Fitting a minibinder to proteasome activator complex subunit 2

How does a small protein hold on to a surface that is partly oily and partly polar? The site on proteasome activator complex subunit 2 posed that problem with helices that mixed aliphatic side chains and tyrosine rings with amides and arginines. Covering such a surface sheds water from the hydrocarbon, but can also strip it from polar groups that then need new partners.

The target's sequence was: MAKPCGVRLSGEARKQVEVFRQNLFQEAEEFLYRFLPQKIIYLNQLLQEDSLNVADLTSLRAPLDIPIPDPPPKDDEMETDKQEKKEVHKCGFLPGNEKVLSLLALVKPEVWTLKEKCILVITWIQHLIPKIEDGNDFGVAIQEKVLERVNAVKTKVEAFQTTISKYFSERGDAVAKASKETHVMDYRALVHERDEAAYGELRAMVLDLRAFYAELYHIISSNLEKIVNPKGEEKPSMY

The starting binder, 77 residues long, was: QSLMEMVVEQLAQTVKQGDTQMAAIFAHMAIHLLEMDPNADPEDLETNKQALRAVEEGDLERAEQLAARAIELEEQQ

Every structure here was computed, and every verdict on binding came from assessing those modelled interfaces, with nothing measured.

At the start, the binder's first helix set L3 against target P37, and Q10 against target I41 with a hydrogen bond to N44. From its second helix, M22 met target R210, I25 met Y217, F26 met I40 and I41, and M29 met P37 and Y217. Binder H32, L33 and M36 gathered around target Y33. Each variant was made from the best design so far, the incumbent, and compared with it. All mutations were in the binder.

The variant carrying M29→H was predicted to underperform the incumbent. Histidine still lay against target P37 and Y217, and binder L3 and H28 even gained contacts. A polar ring was probably a poorer filling than methionine between a proline and a tyrosine.

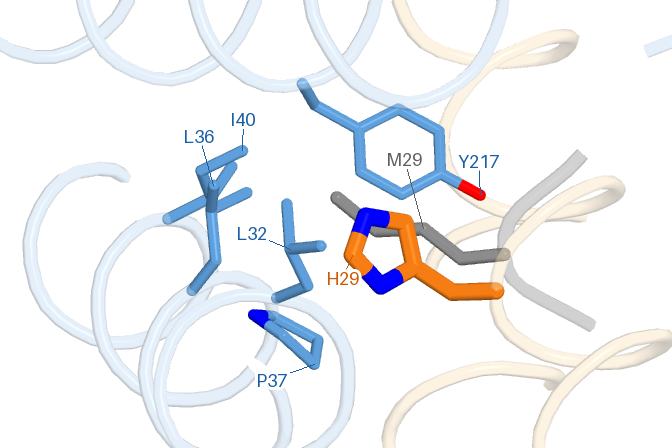
M29→H near target P37 and Y217, with the old side chain gray, the new one orange and target residues blue. Only one of the repeated predictions is pictured each time, with dashes for its possible hydrogen bonds; the description keeps to bonds found in a majority of the models.

With Q10→N and M29→I together, predicted affinity was compromised. The shorter amide at 10 kept target I41 but lost the hydrogen bond to N44, while isoleucine kept methionine's partners. The lost bond was a plausible cause, though neither mutation was tested alone.

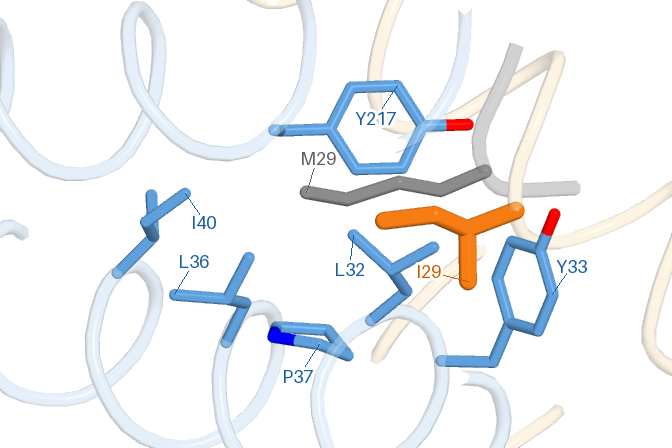
M29→I among target Y33, P37, I40 and Y217.

For H32→Y, the prediction was a decline from the incumbent. Tyrosine touched target Y33 as histidine had, but binder M36 lost its contact there. New contacts from binder M22 and H28 evidently did not compensate.

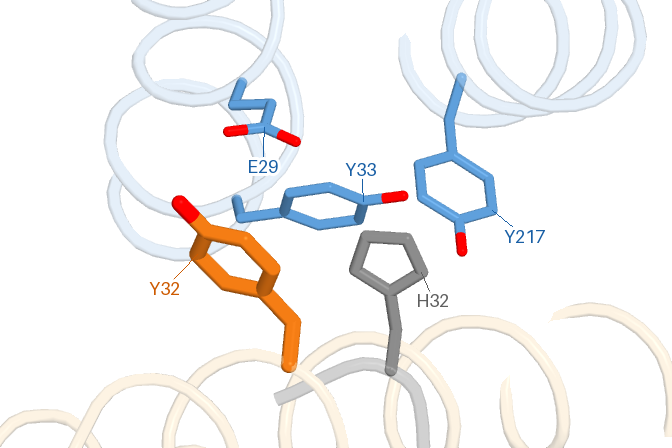
H32→Y with target E29, Y33 and Y217.

Assessed with F26→Y, the binder fell far below the incumbent in predicted binding. Phenylalanine had rested on target I40 and I41, and the variant could not be placed reliably. The added hydroxyl may have found neither room nor a partner among those isoleucines.

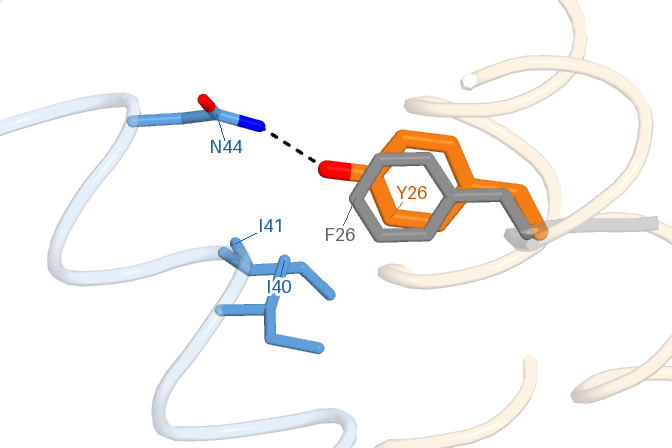
F26→Y beside target I40, I41 and N44.

Following M36→L, the binder was expected to bind about as strongly as before. Either hydrophobic side chain could lean on target Y33, and methionine stayed.

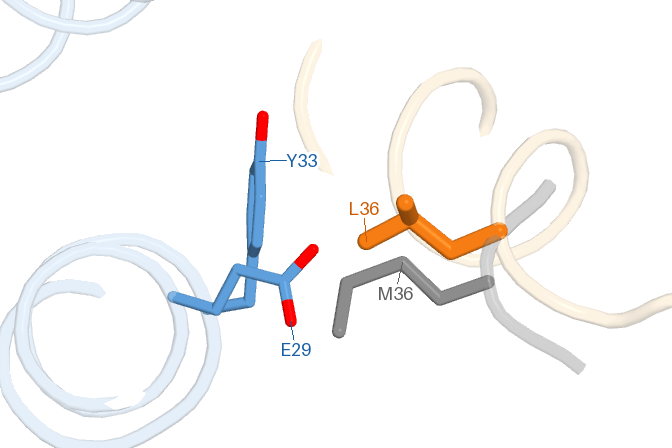
M36→L near target E29 and Y33.

The variant with L3→I underperformed the incumbent in the prediction. Leucine had covered target P37, whereas isoleucine met R34 and Q38 instead. Branching closer to the backbone may have traded a nonpolar partner for less suitable polar ones.

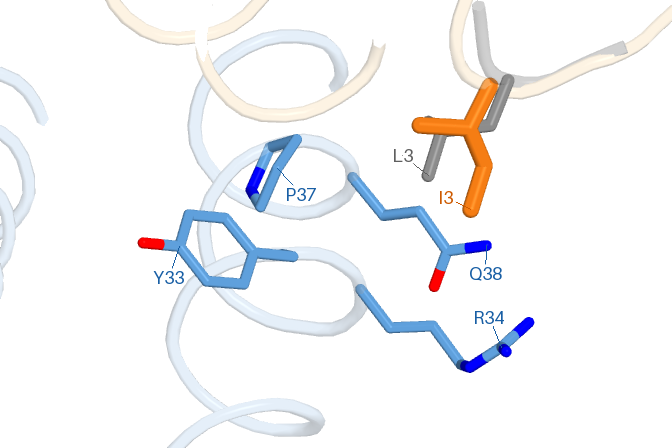
L3→I with target R34, P37 and Q38.

Modelled affinity was severely compromised by M6→Y. Methionine had only grazed target I41, yet with tyrosine there was no dependable binding arrangement. Perhaps a rigid ring could not fit where a flexible chain had.

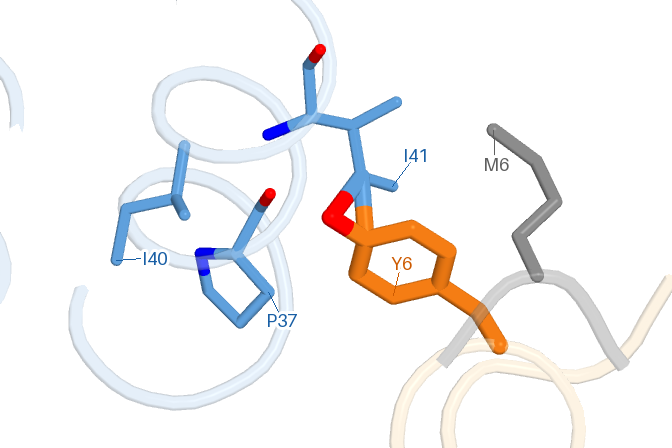
M6→Y near target P37, I40 and I41.

M22→E brought a steep predicted decline. Methionine had lain against target R210, so a salt bridge might have seemed possible, but the complex became too uncertain to interpret. Methionine may have been using the arginine's hydrocarbon stem, where a carboxylate would be costly to bury.

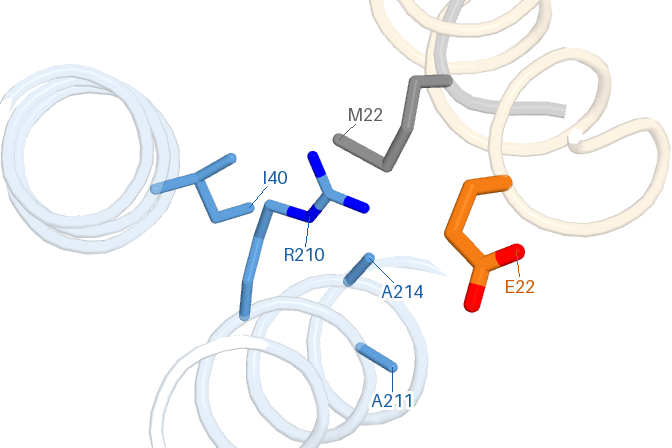
M22→E among target I40, R210, A211 and A214.

Evaluated with V7→W, the binder did far worse than the incumbent in the model. Valine had brushed target P37 and I41, and tryptophan left no convincing docked structure. A light contact apparently did not mean space for a large ring.

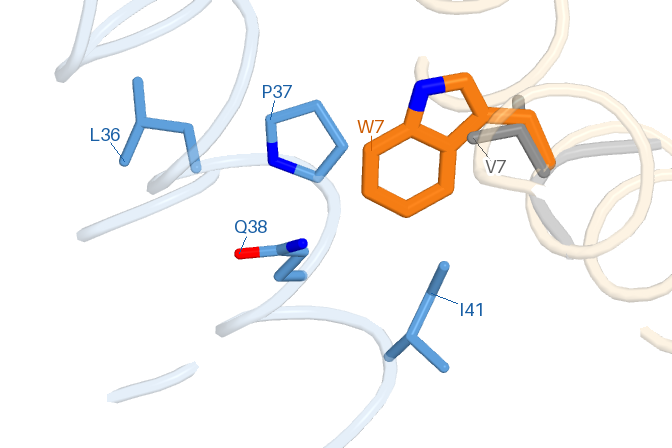
V7→W near target P37, Q38 and I41, with the variant laid onto the earlier design's pose.

After Q21→W, the binder was predicted to bind more strongly. Glutamine had had no consistent partner, while tryptophan reached target H218, plausibly extending the buried surface with its broad ring. This variant became the incumbent.

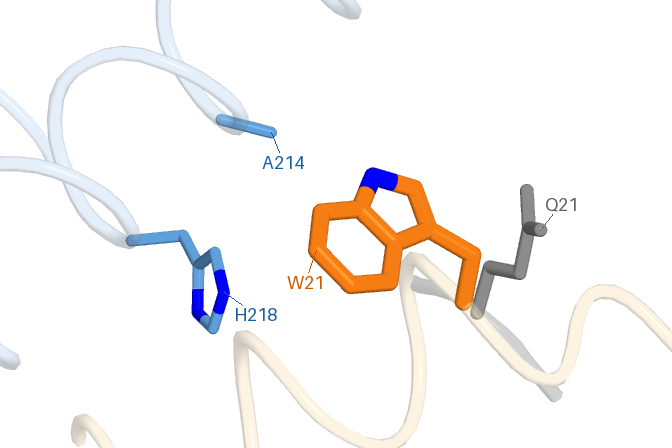
Q21→W beside target A214 and H218.

Carrying I25→L, the binder roughly matched the incumbent in predicted binding. Leucine kept isoleucine's contacts with target A214 and Y217 and added I40 and H218, while A214 passed from binder M22 to W21. Touching more residues brought no clear benefit, and isoleucine stayed.

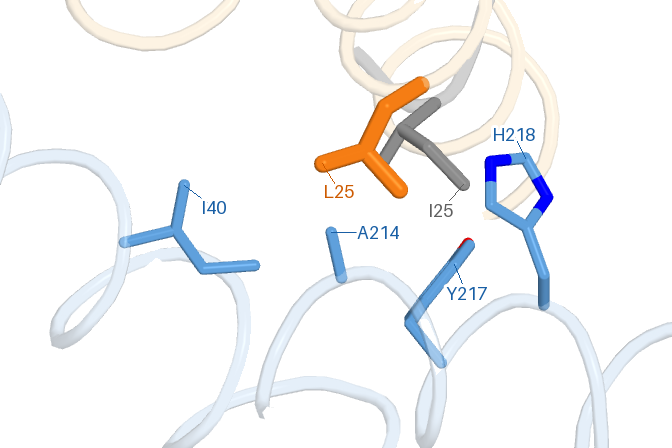
I25→L among target I40, A214, Y217 and H218.

With L3→N, computed affinity was badly compromised. Asparagine gave up target P37 and merely skimmed Q38, and binder W21 shifted from target H218 to A211 and A214. Both replacements for leucine had now lost the proline, and the smaller, polar one cost more.

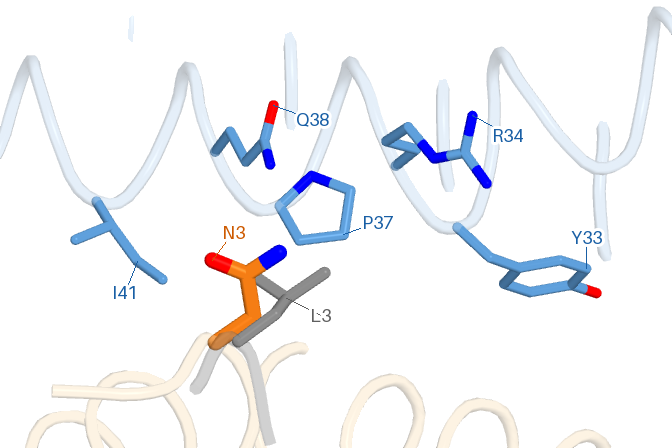
L3→N with target R34, P37, Q38 and I41.

The prediction for Q10→R was a sharp fall from the incumbent. Glutamine had combined contact with target I41 and a hydrogen bond to N44, whereas arginine yielded no trustworthy model of the complex. Its length and charge may have been incompatible with that arrangement.

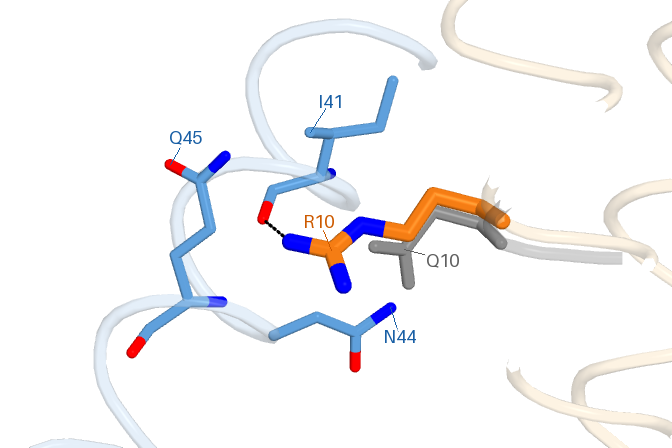
Q10→R near target I41, N44 and Q45.

When I25→V was assessed, the binder underperformed the incumbent in the model. Valine kept target A214 but lost Y217, and binder W21 again moved from H218 to the alanines. Since leucine had been tolerated, reach seemed to matter more than branching here.

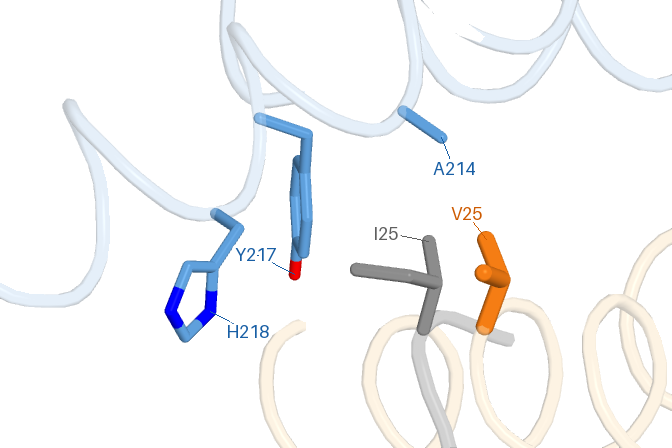
I25→V with target A214, Y217 and H218.

Following L33→Q, the binder was expected to bind more strongly. In the incumbent, leucine made only glancing contact with target Y33, while glutamine hydrogen-bonded to that residue's backbone. Binder L3 and M6 also gained contacts with target Q38 and I41, respectively. A directional bond probably served better than a loose hydrophobic touch, and this variant became the incumbent.

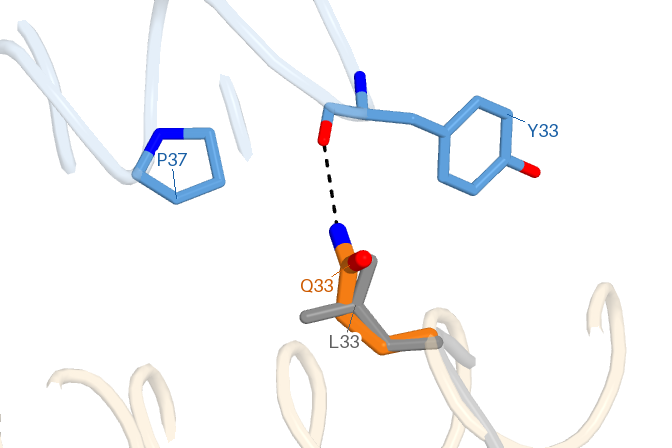
L33→Q beside target Y33 and P37.

The variant carrying Q33→N was predicted to underperform this incumbent. One methylene shorter, the amide apparently could not reach the backbone of target Y33, and the bond disappeared. Binder L3 also lost target P37, and binder M36 lost Y33.

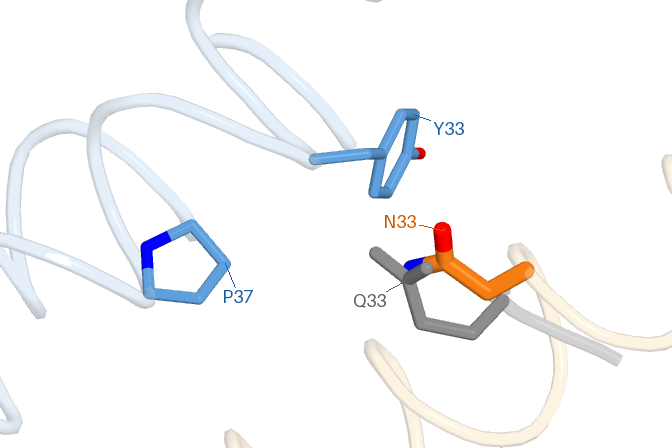
Q33→N beside target Y33 and P37.

For M29→N with Q33→V, predicted affinity was compromised. Asparagine kept target P37 and Y217 and formed hydrogen bonds to Y217 and the backbone of Y33. Valine, however, lost glutamine's bond and found no lasting partner, and binder L3, M6 and Q10 each lost contacts. The new bonds may not have repaid the cost of burying an amide, but the two mutations' effects could not be separated.

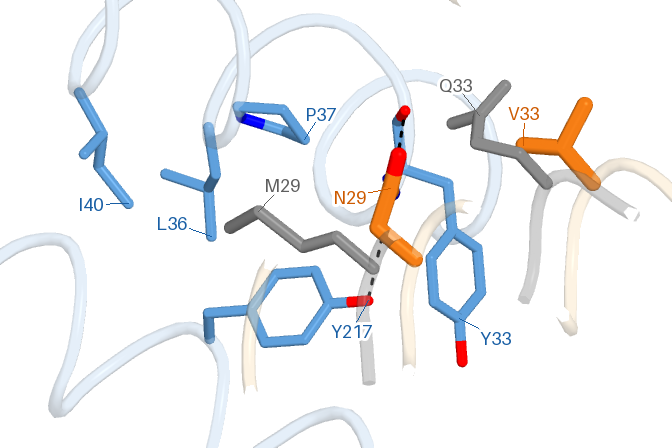
M29→N and Q33→V among target Y33, P37, I40 and Y217.

M29→I with H32→F gave a predicted improvement over the incumbent. Isoleucine preserved the contacts with target P37 and Y217. Where histidine had met only target Y33, phenylalanine lay among L32, Y33, Y217, S221 and L224. Binder F26 gained target I41 and N44, although the first helix shed some contacts. Filling that largely hydrophobic hollow was an attractive explanation, and tyrosine's hydroxyl might have kept it out earlier. But tyrosine had been tried in a different background, and neither of these mutations was isolated, so the credit belonged to the pair. Both were kept.

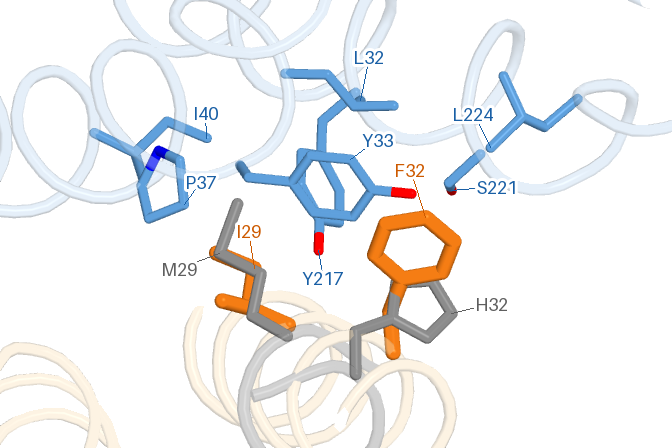
H32→F and M29→I among target L32, Y33, P37, Y217, S221 and L224.

That variant was the best overall. It carried Q21→W, M29→I, H32→F and L33→Q, had a confidently modelled interface, and was predicted to bind far better than the starting design.

Its sequence was: QSLMEMVVEQLAQTVKQGDTWMAAIFAHIAIFQLEMDPNADPEDLETNKQALRAVEEGDLERAEQLAARAIELEEQQ

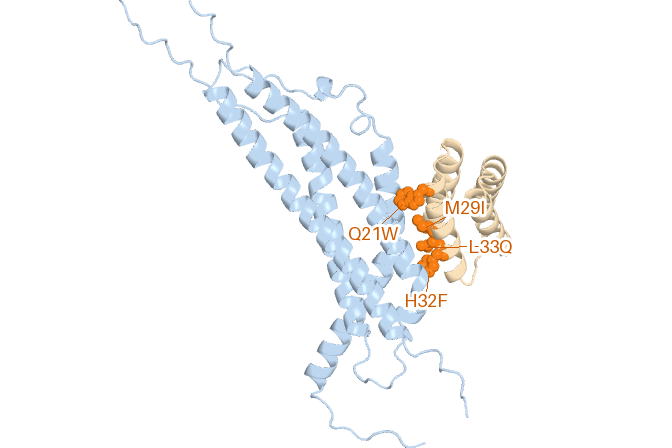
The whole final complex, with the target pale blue, the binder pale orange and side chains that differ from the start as orange spheres.

What, then, did this target want? The predictions favored a hydrophobic face on the binder's second helix: methionine at 22 against target R210, isoleucine or leucine at 25 by A214, and phenylalanine at 26 over I40 and I41. They favored isoleucine at 29, between P37 and Y217, paired with phenylalanine at 32, reaching from Y33 to L224. Tryptophan helped at 21, though its partner shifted from H218 to A211 in the final model, and methionine or leucine served at 36. On the first helix, leucine at 3 was preferred for covering P37.

The favored polar contacts came from glutamines long enough to reach their partners, binder Q10 to target N44 and binder Q33 to the backbone of target Y33. The predictions argued against bulky rings at 6 and 7, charge at 10 and 22, tyrosine at 26 or on its own at 32, polar side chains at 3 and 29, and shorter ones at 25 and 33.